The nanobody covered a surface of a Dabb family protein from Flavobacteriaceae where a helix rich in glutamate led through a short loop into a β-strand rich in valine. No experiment stood behind the structures or outcomes described here; all were predictions.

Target sequence: MKVDSNNFEPTFVHNVYFWLKNPNSEDDKKVFKTSLRKFLDASKYANTNFIGVAPNATRDVVDGSFTFSLLVSFTSVENQQKYQDEEAHLTFIEESAHLWDKVVVYDSTTI

Starting binder sequence: DVQLVESGGGLVQAGGSLRLSCAASGFTLSRSVMYWGRQAPGKGREWVSGIGAGDAGTAYASSVKGRFTISRDNAKNTLYLQMNNLKPEDTALYYCVKVRIKPVAPGVLIPEPQYWGQGTQVTVSS

This is the structural model for those sequences.
């Protein structure tokens, strides 16, 4: 996937890393991806998003142990809060959390 | 008050089948993330099978996939585990669990037990 960099001007970036209980199960990965894509497509605030996987070959300093990553960017902190409160967001959690081993979240704001 | 009451365990010969039930009260089971866990004598707890809310999918530990089926009956507020082709290593206390999402460190969330029942014993003889 390609990220356009020249006009990437978010004020808030939300990064999420998911570890699944069965990371080698194609069935579980399909359920997770379907639910996540459904949420992102329904969200009014997640227009700029990226769903990723760890690359096959990583340098030793790179932690590639996660199953899926999500990046969502926002032009304001207010929009990130609205994203968190969306019904579609709760639905994603309820549909997919039985698949999770753990989730790690890093939020950051522009310098 | 939240209660989870497991039943349906017993003694069964290897290759046999059992169906476990988990009757839930105090919350709506169909709107909850649930799983079955088990604990063999002298061993740690093992996650066996989970189910998401609504029409969301199911998941299974590799040791039971293809032999066990998790399901629920929303009208009876009851969770089930159909266990087929049972093996002696399936011998354990089986319990159902309602899950919560808990922060365990800054930025780190896990699904963990919120409520669970006393369990029902399954013993598989050779």
């Amino acid at each position: 996937m390609k990220v356009d960099s020249n006009n990437f001007e978010p004020t808030f970036v939300h990064n999420v890393y998911f570890w699944l209980k069965n990371p080698n199960s194609e069935d579980d990965k399909k359920v997770f991806k379907t639910s996540l894509r459904k949420f992102l497509d329904a969200s009014k605030y997640a227009n700029t998003n990226f769903i990723g996987v760890a690359p096959n070959a990583t340098r030793d300093v790179v932690d590639g142990s996660f199953t899926f990553s999500l990046l969502v960017s926002f032009t304001s902190v207010e929009n990130q809060q609205k994203y968190q409160d969306e019904e579609a967001h709760l639905t994603f959690i309820e549909e997919s959390a039985h698949l999770w081993d753990k989730v790690v979240v890093y939020d950051s704001t522009t310098i | 008050d939240v209660q989870l009451v497991e039943s349906g365990g017993g003694l069964v010969q290897a290759g046999g089948s059992l169906r476990l039930s988990c009757a839930a009260s105090g919350f709506t089971l169909s709107r909850s993330v649930m799983y079955w866990g088990r604990q063999a004598p002298g061993k740690g707890r093992e996650w066996v099978s989970g189910i998401g809310a609504g029409d969301a999918g199911t998941a299974y530990a590799s040791s039971v996939k293809g032999r066990f089926t998790i399901s629920r009956d929303n009208a009876k507020n009851t969770l089930y585990l159909q266990m087929n082709n049972l093996k002696p290593e399936d011998t354990a206390l089986y319990y159902c669990v309602k899950v919560r999402i808990k922060p365990v460190a800054p930025g780190v969330l896990i699904p963990e037990p919120q409520y669970w029942g006393q369990g029902t014993q399954v013993t598989v003889s050779s």

Residues were numbered sequentially along each chain, not by an antibody scheme. The binder's CDR1 and CDR2 loops lay against the helix around target E94 to H98. Its CDR3 loop covered target W100 and paired with the strand through backbone hydrogen bonds to target V103 and V105. This design was the first reference, and each mutant was made from, and compared with, the best design up to that point.

The first mutant combined G to N at position 52 with L to V at position 109, and its predicted affinity was far lower. In the reference, the backbones of binder G52 and L109 had hydrogen-bonded to target H98 and V103, respectively. The mutant could not be placed reliably on the target, and the effects of its substitutions could not be separated.

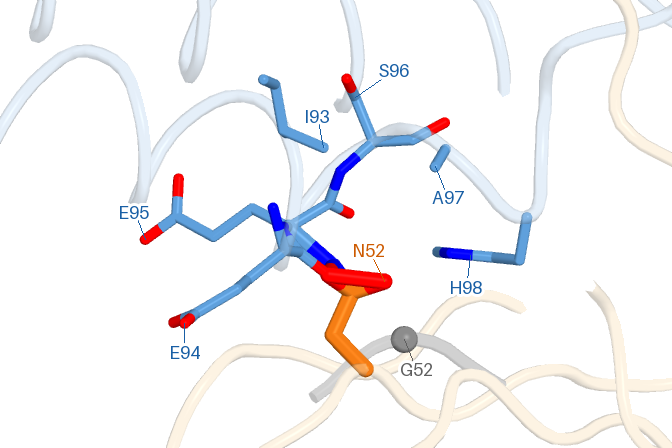
G to N at binder position 52, with the old residue gray, the new side chain orange and target residues I93 to H98 blue. Each close-up shows one of several predicted models, with close polar atoms joined by dashes; a bond that most other predictions lack is treated as absent in the text.

Given P to D at position 111, predicted binding dropped sharply. The proline had rested against target W100. No dependable structure emerged for the mutant, but a charged aspartate was plausibly a poor substitute for a ring that both stiffened the loop and covered an aromatic side chain.

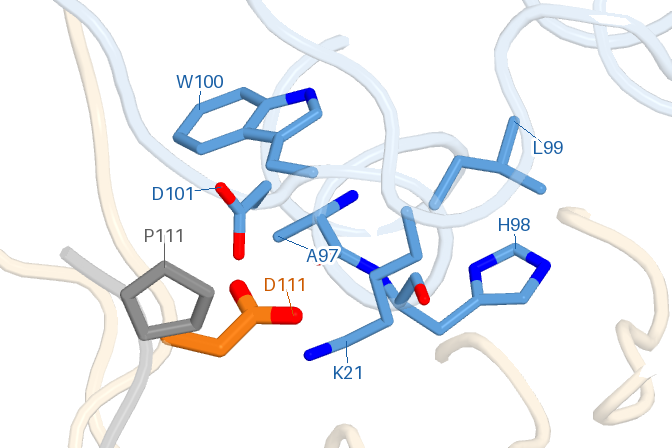
P to D at binder position 111, overlaid on the reference pose near target W100 and D101.

Substituting I to L at position 101 and G to N at position 107 left the binder's modelled hold much looser. Binder I101 had contacted target W100, while G107 had paired with the backbone of target V105. The mutant's position was uncertain, and either substitution could have been responsible.

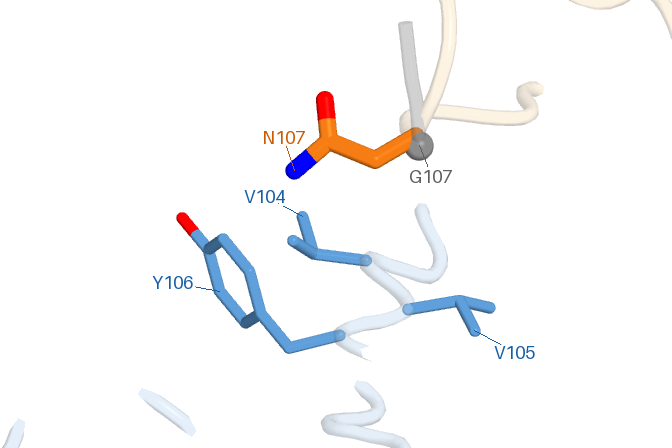
G to N at binder position 107, beside target V104, V105 and Y106.

Under L to N at position 109, the interface was predicted to become far weaker. The leucine's hydrogen bond to target V103 used backbone atoms that asparagine also possessed, yet no convincing complex formed. The leucine side chain may therefore have helped to seat this part of CDR3.

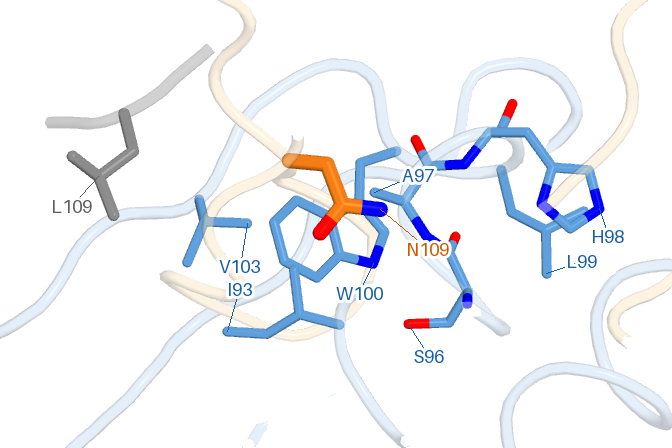
L to N at binder position 109, overlaid on the reference pose near target W100 and V103.

G to E at position 52 seemed to leave computed affinity much lower. The glycine backbone had bonded to target H98, and the mutant had no well-defined binding mode. A residue lying so close to the helix perhaps had little room for a side chain.

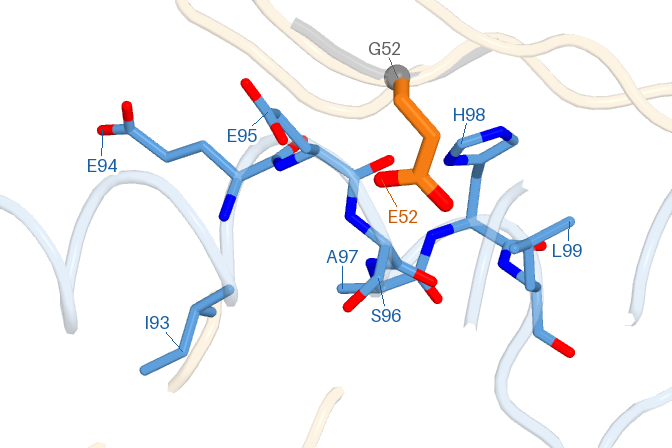
G to E at binder position 52, overlaid on the reference pose near target E94, E95 and H98.

With G to R at position 107, predicted binding fell. Glycine had made a backbone hydrogen bond to target V105, whereas the arginine's contacts could not be established. Pairing with the strand may have relied on a backbone conformation most easily adopted by glycine.

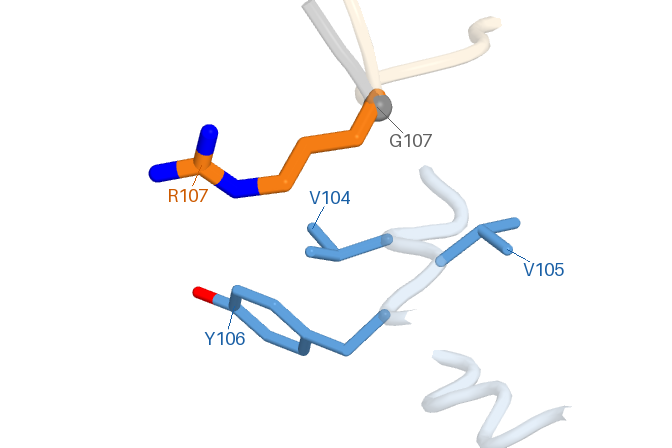
G to R at binder position 107, beside target V104 to Y106.

R to L at position 31 left the expected hold on the target far looser. The arginine had only grazed target E94, and the mutant gave no trustworthy pose, so direct contacts did not explain the size of the loss. Removing a positive charge near an acidic helix was one possible cause.

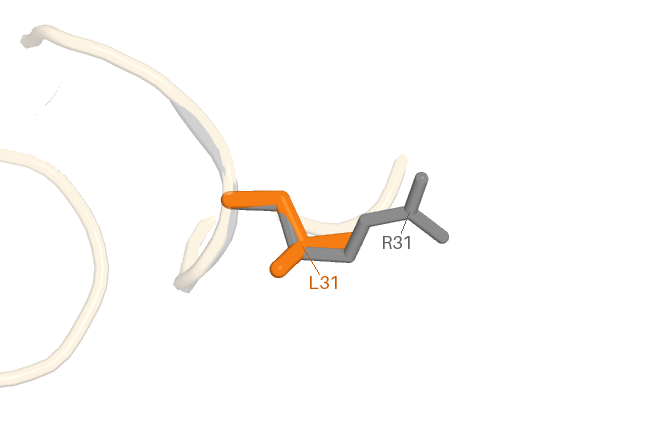
R to L at binder position 31, overlaid on the reference pose, with no target residue close enough to draw.

Under I to M at position 101 and V to S at position 108, the modelled interface became much weaker. The original side chains had made nonpolar contacts with target W100 and V104, respectively. Flexible methionine or polar serine might have filled those places less well, but there was no reliable structure to show it.

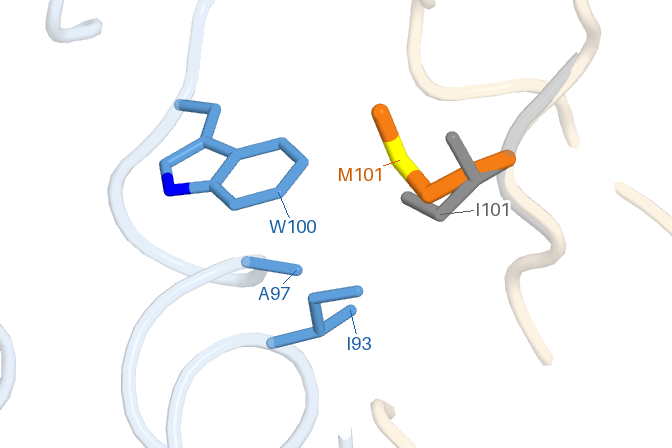
I to M at binder position 101, overlaid on the reference pose near target I93, A97 and W100.

A to R at position 53 appeared to leave predicted affinity higher. Alanine had lain against target E94 and bonded to its backbone; arginine made the same kinds of contact with E95. Elsewhere, binder A56 gained a hydrogen bond to target H98, binder I101 reached target E94, and binder V108 replaced I110 against target K102. A positive side chain probably suited the neighbouring glutamates, although it formed no salt bridge at this stage. This mutant became the reference.

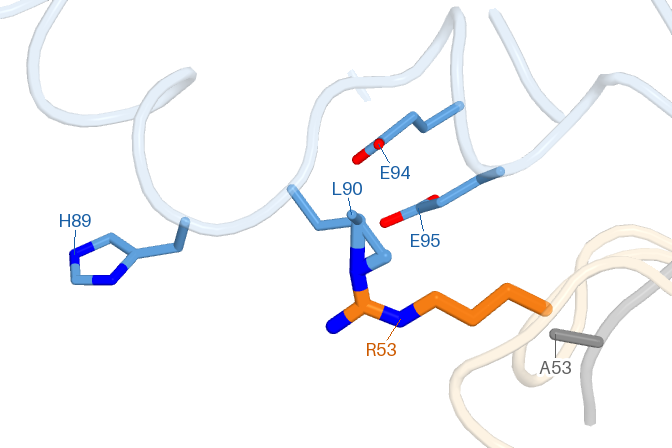
A to R at binder position 53, beside target L90, E94 and E95.

Given R to M at position 31 and R to P at position 53, computed binding dropped steeply. Binder R31 had no persistent contact in the reference, while R53 bonded to the backbone of target E95. The mutant's placement was unresolved. Both substitutions removed positive charge, and proline also eliminated a backbone NH, so several causes were possible.

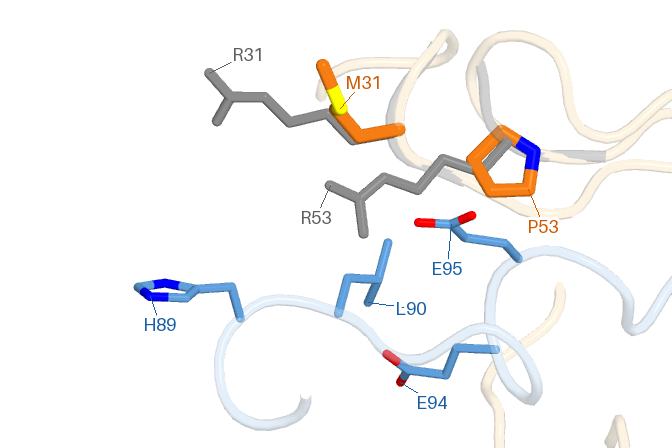
R to P at binder position 53 and R to M at position 31, overlaid on the reference pose near target E94 and E95.

I to V at position 51 with G to F at position 52 left the predicted hold much looser. Binder I51 had merely brushed target H98, to which G52 was hydrogen-bonded. No credible complex was obtained. Crowding at position 52 would fit the earlier asparagine and glutamate mutants, though the valine could also have contributed.

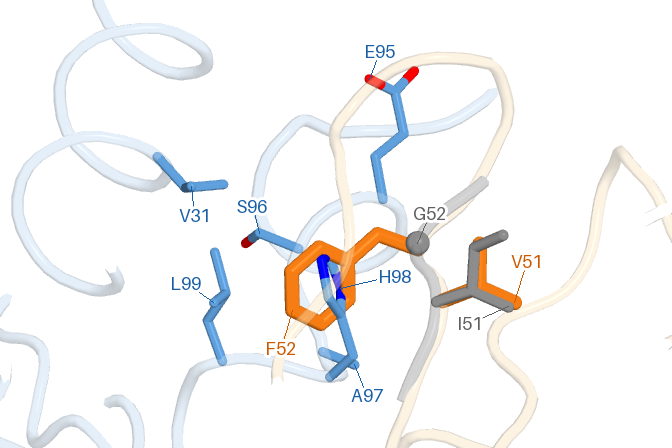
G to F at binder position 52 and I to V at position 51, overlaid on the reference pose near target E95 to L99.

Under L to F at position 109, the computed interface became weaker. Phenylalanine kept the backbone bond to target V103 and added contact with target V105. Binder V33 and R53 gained contact with target E94, and binder I110 took over from V108 at target K102, but binder A56 lost its bond to target H98. The larger ring may have altered how the binder sat, at a cost exceeding the added packing.

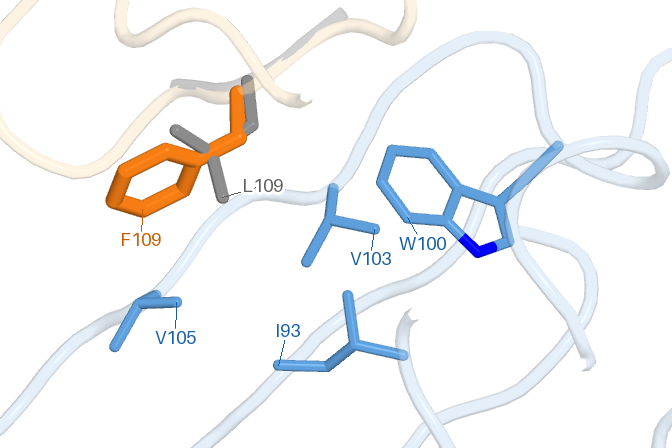
L to F at binder position 109, among target I93, W100, V103 and V105.

G to N at position 57 together with V to P at position 108 seemed to leave modelled affinity far lower. The backbone of binder G57 had bonded to target H98, and binder V108 had lain against target K102 and V104. With no settled pose for the mutant, the pair alone could not show which site had suffered.

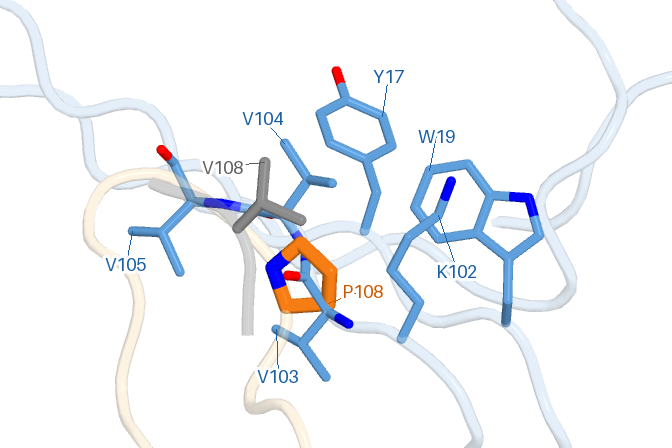
V to P at binder position 108, overlaid on the reference pose near target K102 to V105.

Given G to N at position 57 alone, predicted binding rose. Asparagine preserved the backbone bond to target H98 and reached target V31, which glycine had not touched. Binder V33 and R53 engaged target E94, the latter with a backbone bond, while some contacts of binder A56, I101 and P111 lapsed. The side chain probably filled available space, and the result implicated the proline in the preceding loss, perhaps through distorted strand pairing. The new reference carried R53 and N57.

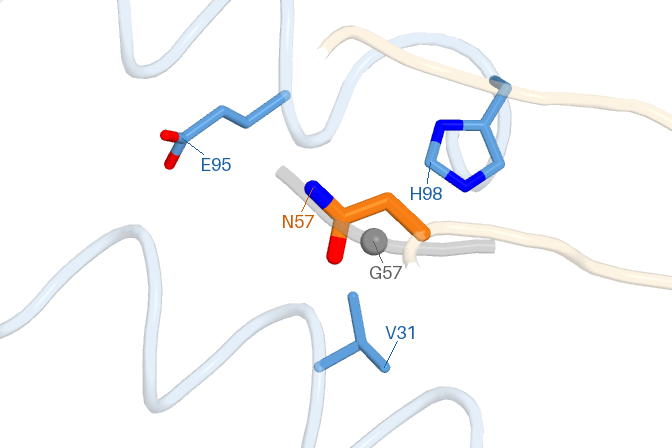
G to N at binder position 57, beside target V31, E95 and H98.

V to E at position 99 with P to R at position 103 left the modelled hold tighter. Neither original binder residue had a consistent partner. The new glutamate formed a salt bridge with target K21, while the arginine made no lasting contact. Binder N57, L109 and P111 added packing, although binder V33 left target E94 and binder Y60 lost its bond to target N22. The salt bridge was the most visible explanation, but neither substitution was tested alone. Both were carried into the reference.

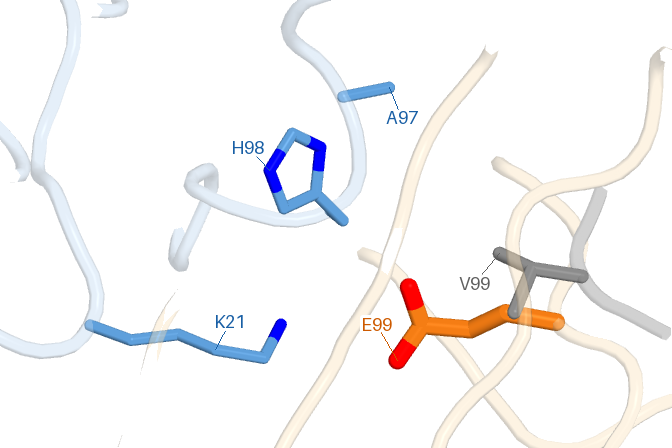
V to E at binder position 99, beside target K21, A97 and H98.

Under G to D at position 107, the interface was expected to become far weaker. Aspartate retained the backbone bond to target V105 and touched target Y106, and binder Y60 regained its bond to target N22. These contacts did not account for the loss. Since arginine had also fared worse here, as had asparagine in a double mutant, a preference for glycine seemed likelier than a simple charge effect.

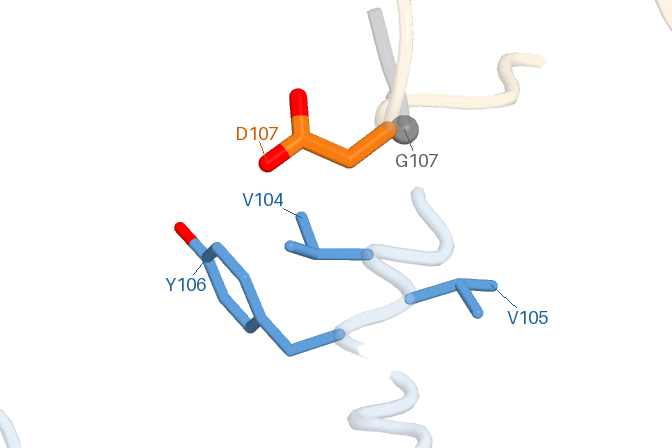
G to D at binder position 107, beside target V104, V105 and Y106.

N to Y at position 57 with L to W at position 109 appeared to leave predicted affinity much lower. Both positions kept their backbone bonds, but tyrosine left target V31 to lie along E94, E95 and H98, and tryptophan lacked leucine's packing against target V103. Binder G52 and R53 lost hydrogen bonds to target H98 and E94, suggesting that one or both bulky rings had displaced CDR2.

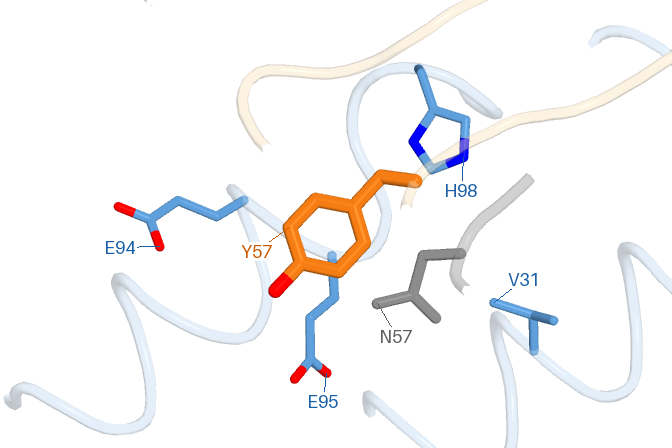
N to Y at binder position 57, beside target V31, E94, E95 and H98.

Given G to H at position 50, computed binding fell greatly. Glycine had made only glancing contact with target H98. Histidine bonded to the backbone of target E94 and pressed against E95, but the binder moved: its V33 exchanged target A97 and H98 for E94, and its W47 exchanged target K21 for H98. Making room for the ring apparently cost more than the new contacts returned.

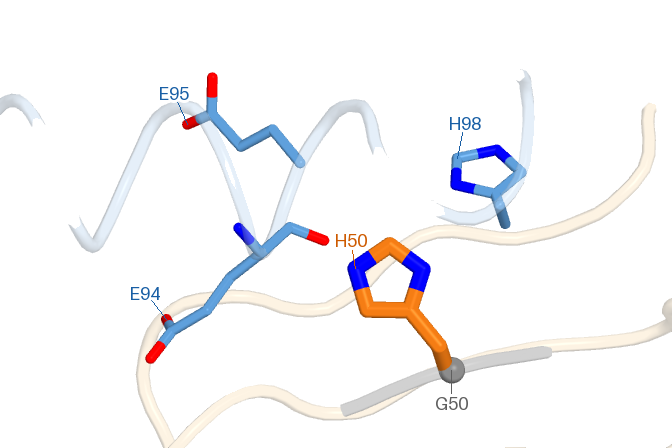
G to H at binder position 50, with the reference binder overlaid on the new pose near target E94, E95 and H98.

L to I at position 109 left the predicted hold far looser. Isoleucine maintained both the backbone bond and the packing with target V103, yet the binder shifted. Its P111 reached target A97, while its V33 lost target A97 and H98 and its W47 lost target K21. Because the two isomers differed only in branching, the position seemed to depend on leucine's shape as well as its nonpolar character.

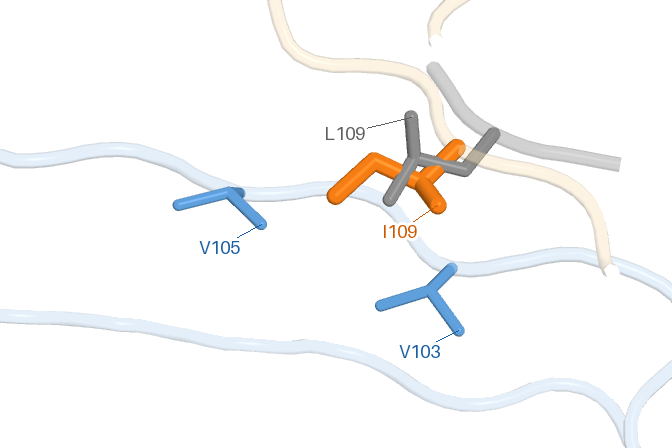
L to I at binder position 109, beside target V103 and V105.

The best design overall carried A to R at position 53, G to N at position 57, V to E at position 99 and P to R at position 103. It was predicted to bind far better than the starting design, and its interface was modelled with confidence.

Final binder sequence: DVQLVESGGGLVQAGGSLRLSCAASGFTLSRSVMYWGRQAPGKGREWVSGIGRGDANTAYASSVKGRFTISRDNAKNTLYLQMNNLKPEDTALYYCVKERIKRVAPGVLIPEPQYWGQGTQVTVSS

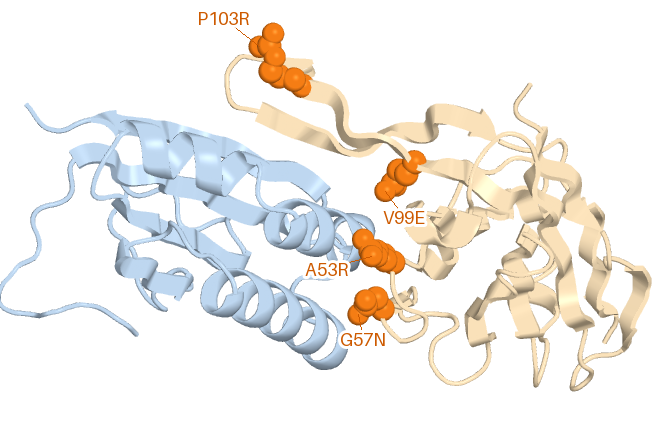
The final complex, with the target pale blue, the binder pale orange and side chains that differ from the start shown as orange spheres.

The predictions favored a binder that matched the target's charges while preserving backbone hydrogen bonds to both helix and strand. In the final complex, binder R31 and R53 formed salt bridges with target E94, binder K65 with target D27, and binder E99, introduced alongside R103, with target K21. Near target H98, glycine was preferred at binder positions 50 and 52, whereas position 57 accepted a medium-sized asparagine that reached target V31. Binder V33 and W47 supplied the surrounding packing.

In CDR3, the favored arrangement was glycine at 107 and leucine at 109 for strand pairing, nonpolar V108 and I110 against the strand's side chains, and I101 and P111 over target W100. The predictions argued against adding side chains at 50, 52 or 107, removing the arginine at 31 or the proline at 111, placing proline at 108, or replacing leucine at 109 even conservatively. They also cautioned against any new local contact that came at the price of moving the rest of the binder.